A minibinder against the allosteric domain of LeuA

The starting design is an 85-residue minibinder that lays its second strand alongside a strand of its target, the allosteric (dimerisation) domain of the 2-isopropylmalate synthase LeuA from a bacterium of the Terrabacteria group. All structures and outcomes described here come from computation, not from experiment.

Target sequence: MGAARLRVNRLKVEREGGRVRVDVELSHNGQTTLGHGESAEGQQPTVLAAAAATVAALNEFLPAPWRLRCDAAVTQSVAQRDTVIVELQLRSEEVEERLVGSAVADRIPEEAAVRAVLNAAERRTTPLL

Starting binder sequence: QKRKLPLNFSYSDPNGPTLSELLKKARDYYSKNFPDIEKAAWENAEVIKLNIYIDTDDDGGTQYQYDITLILEVDDDDDDDDDDD

The binder's Ile48, Leu50, Ile52 and Ile54 form backbone hydrogen bonds with the target's Arg15, Val13, Leu11 and Asn9, respectively, and Thr56 bonds to Arg7. On the binder's other strand face, Lys49 rests against target Glu14, while Asn51 and Tyr53 meet target Arg10. Away from the paired strands, binder Leu50 reaches target Ile108, and binder Tyr64 hydrogen-bonds to target Arg107. Each variant edits the parent sequence, meaning the best binder so far.

For p.Leu19Pro + p.Val47Leu + p.Tyr64His, the prediction is that binding goes down. In the parent, helical Leu19 grazes the target's Arg107 and Ile108, Val47 grazes its Arg15, and Tyr64 bonds to its Arg107. The variant has no reliable placement. Proline may disturb the helix and histidine may fall short of tyrosine's reach, but the effects cannot be separated.

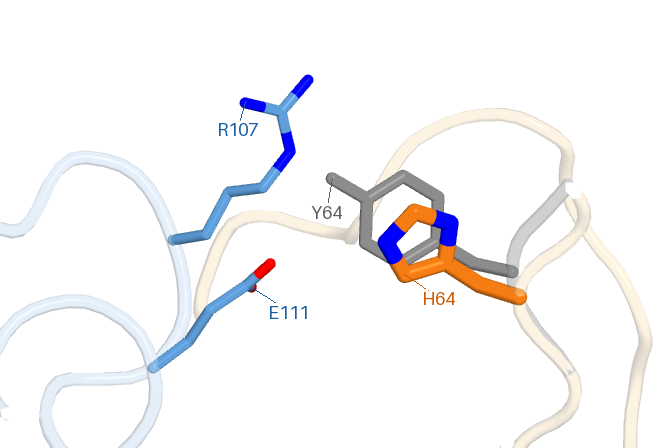
The p.Tyr64His edit near target Arg107 and Glu111, with the old side chain gray, the new one orange and target residues blue. The close-ups each come from a single predicted structure, whose polar contacts are dashed; only those that persist from model to model count as bonds in the text.

The p.Thr18Gln + p.Ile48Asp + p.Leu50Trp variant is predicted to bind worse. Thr18 lies lightly against the target's Asp106 and Arg107, while Ile48 and Leu50 belong to the paired strand. No dependable complex emerges. Aspartate is a poor strand former, and tryptophan may crowd the space beside target Ile108, so either could contribute.

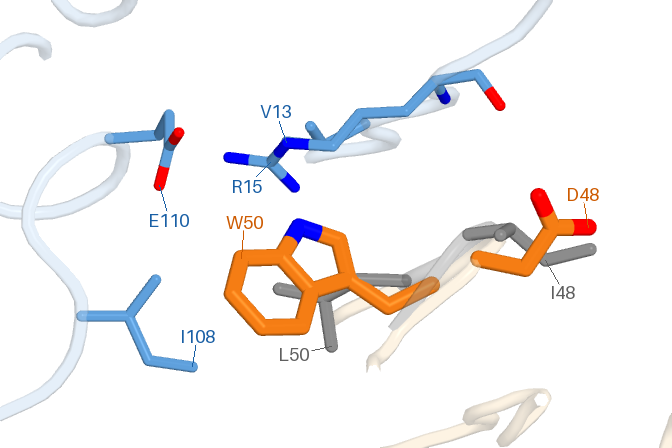
The p.Leu50Trp and p.Ile48Asp edits laid onto the parent's pose, with target Val13, Arg15, Ile108 and Glu110.

With p.Gly16Arg + p.Leu19Phe + p.Ile54Lys, the binder likely ranks alongside the parent sequence. Where Gly16 only brushed target Arg107, arginine forms a salt bridge with target Glu111, though close to the like-charged Arg115. Phe19 settles against the target's Arg107 and Ile108 and makes a backbone hydrogen bond to its Asp106. Lys54 keeps the strand pairing but trades packing on target Val8 for a position near the positive Arg7. Binder Leu50 gains packing on target Val13, while Ile52 loses its packing and Thr56 and Tyr64 their hydrogen bonds. Gains and losses plausibly cancel.

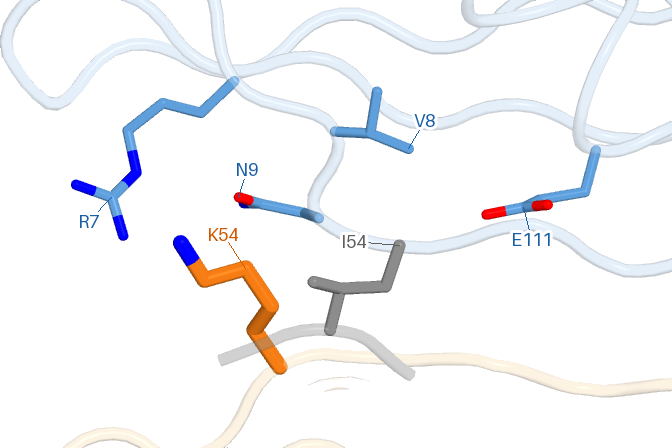
The p.Ile54Lys edit with target Arg7, Val8, Asn9 and Glu111.

The p.Lys49Met + p.Leu50Lys + p.Asn51Gln variant is a large predicted regression from the parent sequence. These neighbors originally meet the target's Glu14, Ile108 and Arg10, respectively, and their replacements have no trustworthy pose. Removing a positive charge beside a glutamate and adding one beside an isoleucine both seem poor matches.

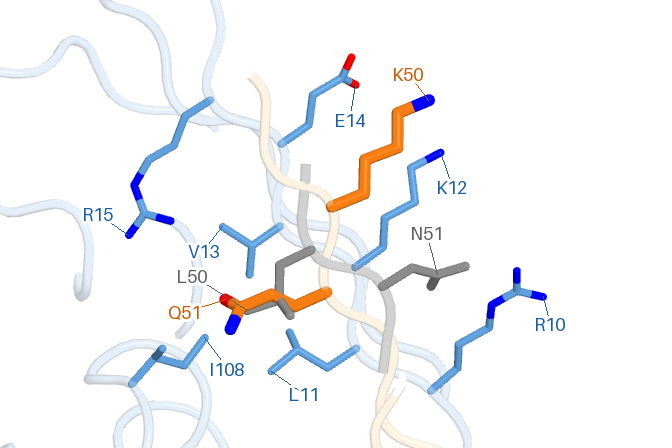
The p.Asn51Gln and p.Leu50Lys edits with the target strand from Arg10 to Arg15 and with Ile108.

Once p.Gly16Ala + p.Pro17Ala + p.Tyr66Lys is in the sequence, affinity is expected to be much lower. The original residues only skim the target's Arg107 and Ile108, so their contacts hardly explain why the variant cannot be placed with confidence. A change in the binder's loop shape or core packing is possible.

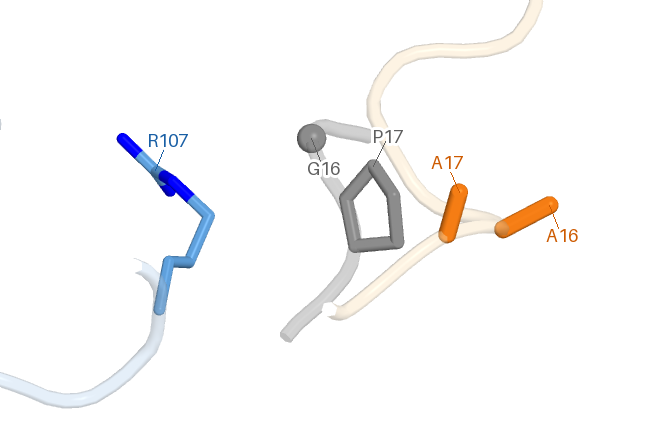
The p.Pro17Ala and p.Gly16Ala edits laid onto the parent's pose, with target Arg107.

For p.Leu50Lys + p.Asn51Lys + p.Tyr53Phe, predicted binding falls steeply. The model finds no convincing arrangement to replace Leu50's contact with target Ile108 or those of Asn51 and Tyr53 with target Arg10. Lysine at 51 could repel that arginine. Lysine at 50 again accompanies a large loss, although it is never tested alone.

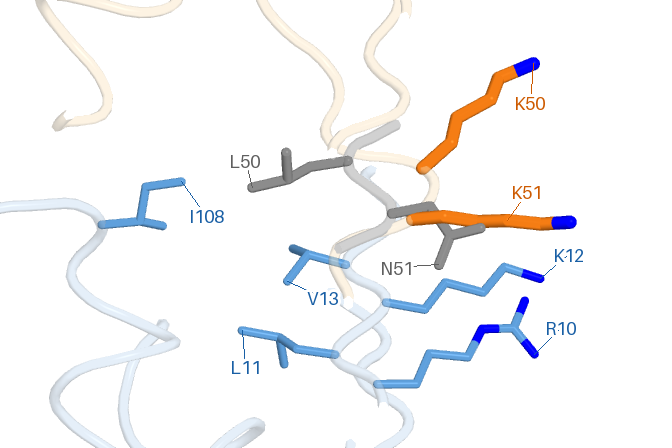
The p.Leu50Lys and p.Asn51Lys edits laid onto the parent's pose, with target Arg10 to Val13 and Ile108.

The p.Tyr64Phe variant is predicted to bind better, and it becomes the parent sequence. Removing the hydroxyl removes the hydrogen bond to target Arg107, leaving the ring in slight contact with Arg107 and Glu111. That bond is evidently dispensable in this pose, but the contacts do not account for the gain.

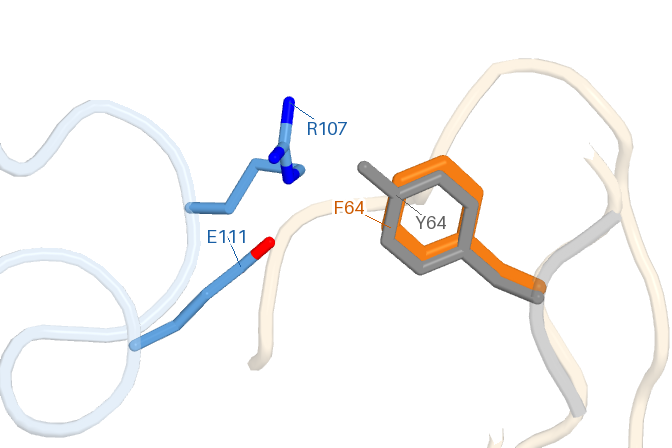
The p.Tyr64Phe edit with target Arg107 and Glu111.

With p.Lys4Pro, the binder likely ranks far below the parent sequence. Lys4, in the binder's first strand, has no lasting contact with the target, yet the variant lacks a credible pose. Proline has no backbone amide hydrogen to donate and fits poorly in most strands, which suggests damage to the binder's own fold.

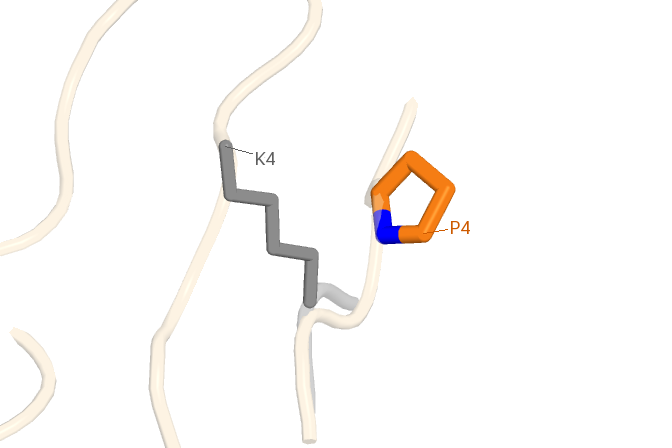
The p.Lys4Pro edit laid onto the parent's pose, with no target residue near enough to draw.

The p.Tyr53Asp variant shows essentially no predicted change from the parent sequence. Tyrosine's packing on target Arg10 gives way to a salt bridge with it and contact with target Lys12. Meanwhile binder Ile52 takes over target Ile108 from Leu50, and binder Asn51 and Thr56 lose packing on target Lys12 and Arg7. An acid suits this basic patch, but the losses may offset it, and the edit is not kept here.

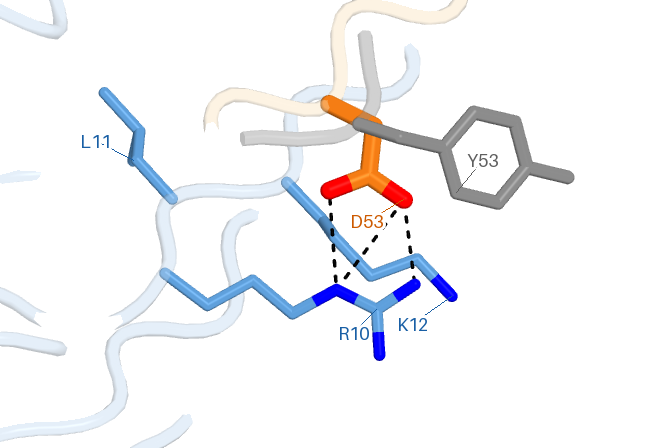
The p.Tyr53Asp edit, with the old binder laid onto the new pose, beside target Arg10, Leu11 and Lys12.

Once p.Leu50Phe + p.Asn51Gln + p.Tyr53Phe is introduced, computed affinity is much lower. The parent packs Leu50 on target Ile108 and uses Asn51 and Tyr53 to engage target Arg10, whereas the variant's placement is uncertain. Even these conservative replacements may, together, fit the paired strand poorly.

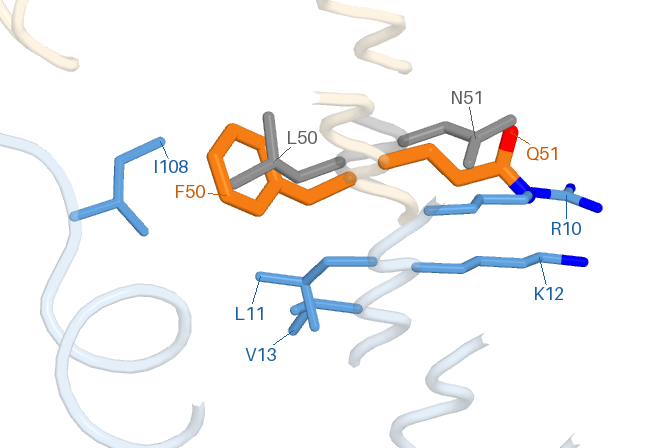
The p.Leu50Phe and p.Asn51Gln edits laid onto the parent's pose, with target Arg10 to Val13 and Ile108.

For p.Lys49Leu, the prediction is weaker binding. In the current parent, Lys49 both lies against target Glu14 and forms a salt bridge with it. Leucine touches Glu14 and Lys12 but cannot pair charges, and binder Ile54 and Thr56 lose their packing on target Val8 and Arg7. This isolated edit suggests that the positive charge matters.

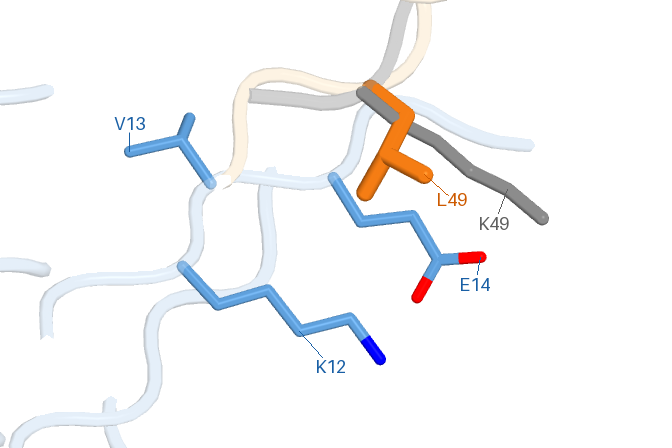
The p.Lys49Leu edit with target Lys12, Val13 and Glu14.

The p.Ile54Val variant is expected to bind far worse. Ile54 rests on target Val8 and pairs with Asn9, and shortening it by one carbon leaves no well-defined complex. Lost reach is a possible cause. Lost hydrophobicity alone is less persuasive, since the longer, charged lysine is tolerated here alongside other edits.

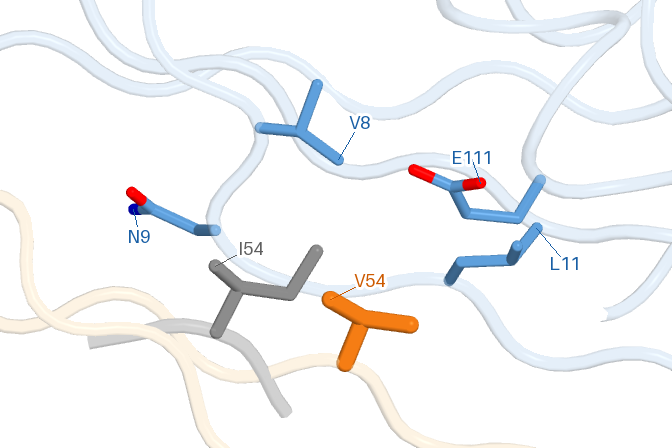
The p.Ile54Val edit with target Val8, Asn9, Leu11 and Glu111.

With p.Lys49Tyr + p.Asp57Glu + p.Tyr66Asp, the binder likely falls well below the parent sequence. Asp57 only grazes target Arg7, but Lys49 supplies the salt bridge to Glu14, and Tyr66 now packs on Ile108. The variant yields no reliable pose. Losing the charge pair and putting an acid beside a hydrophobic residue could both be costly.

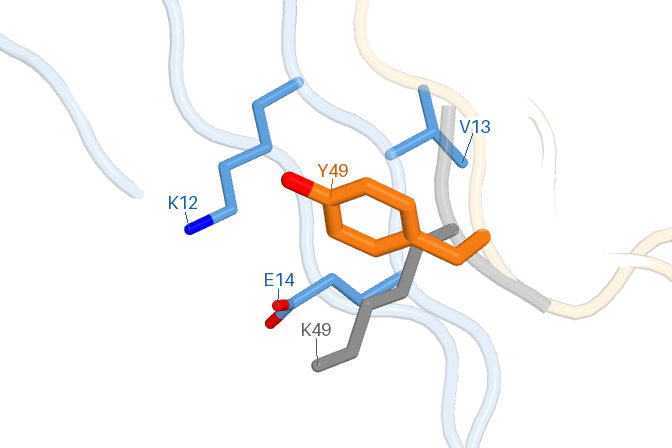
The p.Lys49Tyr edit with target Lys12, Val13 and Glu14.

The p.Pro17Leu variant is a predicted improvement and is carried forward. In this binder loop, proline brushes target Arg107, and leucine extends that light contact to Ile108. A more flexible hydrophobic residue may fit the surface better, although such slight contacts are a thin explanation.

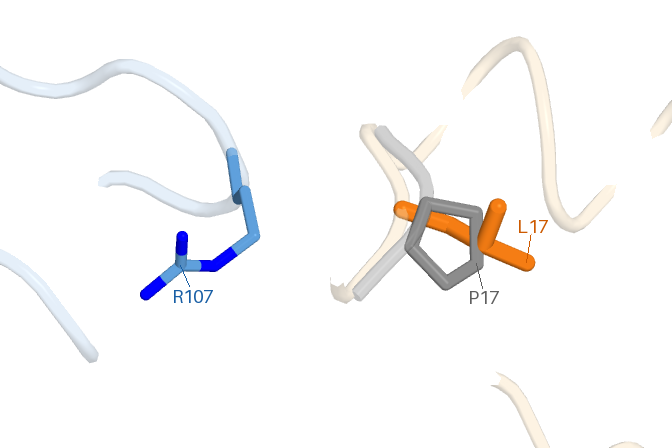
The p.Pro17Leu edit with target Arg107.

Once p.Tyr66Phe is in the sequence, affinity is expected to drop sharply. Both rings pack on target Ile108, and the binder's Asn15 even gains a backbone hydrogen bond to target Arg107. The contacts do not explain the loss. The hydroxyl may have a role within the binder.

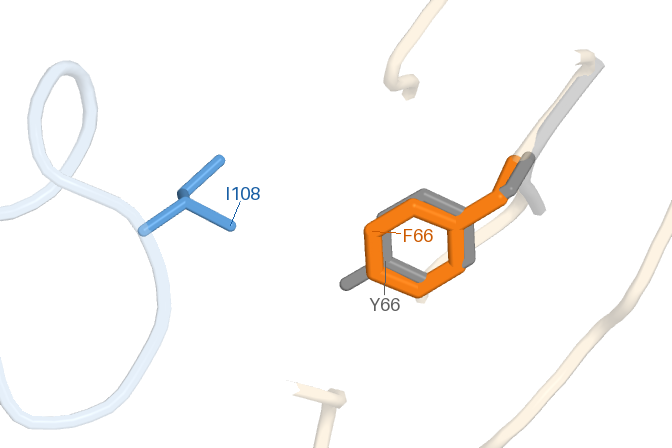
The p.Tyr66Phe edit, with the old binder laid onto the new pose, beside target Ile108.

For p.Tyr53Asp + p.Thr56Ile + p.Phe64Tyr, predicted binding goes up, and all three edits are kept. The pose shifts, and the strand pairing slides by two residues: binder Leu50 leaves target Val13 and Ile108 to pair with Arg15, replacing Ile48. Asp53 turns packing on target Arg10 into a salt bridge and touches Lys12. Ile56 gives up threonine's bond to target Arg7, pairing with Asn9 and packing on it and Val8. Residue 64, previously against target Arg107, now packs on Ile108 and Glu111 and hydrogen-bonds to the glutamate. Binder Lys49 gains a salt bridge with target Glu16. The new alignment may explain why tyrosine now suits position 64, but no single edit can be credited.

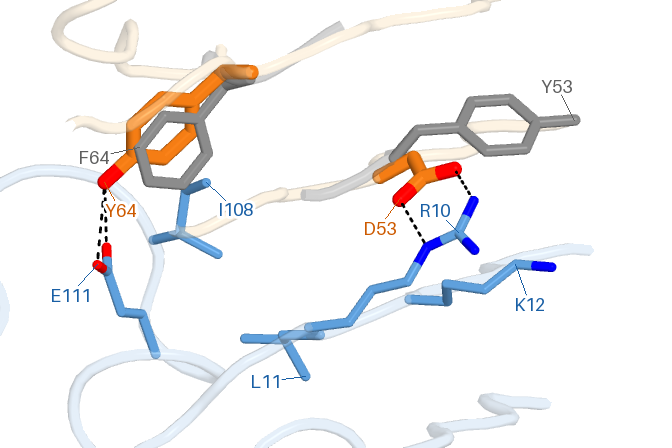
The p.Phe64Tyr and p.Tyr53Asp edits, with the old binder laid onto the new pose, beside target Arg10, Leu11, Lys12, Ile108 and Glu111.

This variant is the best overall, with a confidently modelled interface and far better predicted binding than the starting design. Because Tyr64 is restored, its net change is p.Pro17Leu + p.Tyr53Asp + p.Thr56Ile.

Final binder sequence: QKRKLPLNFSYSDPNGLTLSELLKKARDYYSKNFPDIEKAAWENAEVIKLNIDIDIDDDGGTQYQYDITLILEVDDDDDDDDDDD

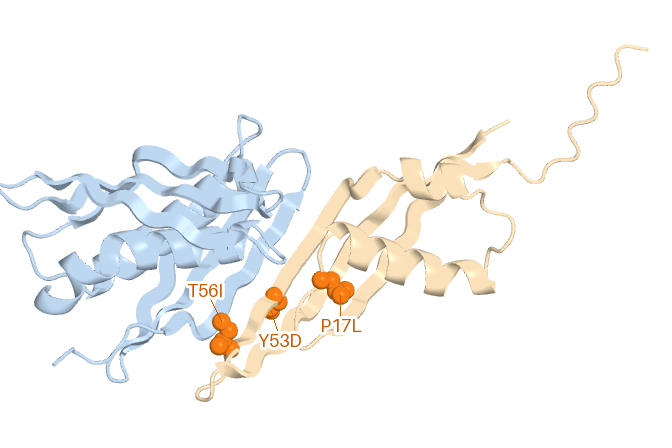
The whole final complex, with the target pale blue, the binder pale orange and side chains that differ from the start as orange spheres.

The predictions favor a binder that extends the target's sheet. Binder Leu50, Ile52, Ile54 and Ile56 pair with target Arg15, Val13, Leu11 and Asn9 and present aliphatic side chains, while Asp57 and Asp58 add backbone hydrogen bonds with target Arg7. The strand's other face complements the target's charges, with lysine at 49 for Glu14 and Glu16 and aspartate at 53 for Arg10, though the aspartate alone brings no predicted gain. Binder Ile52, Tyr64 and Tyr66 gather around target Ile108, with Tyr64 also bonding to Glu111, and leucine is preferred to proline at nearby binder position 17.

The predictions disfavor proline at binder position 4, leucine in place of the charge at 49, valine at 54 and phenylalanine at 66. Every variant that alters Leu50 or Asn51 also fares worse, though always with accompanying edits, so both are best retained.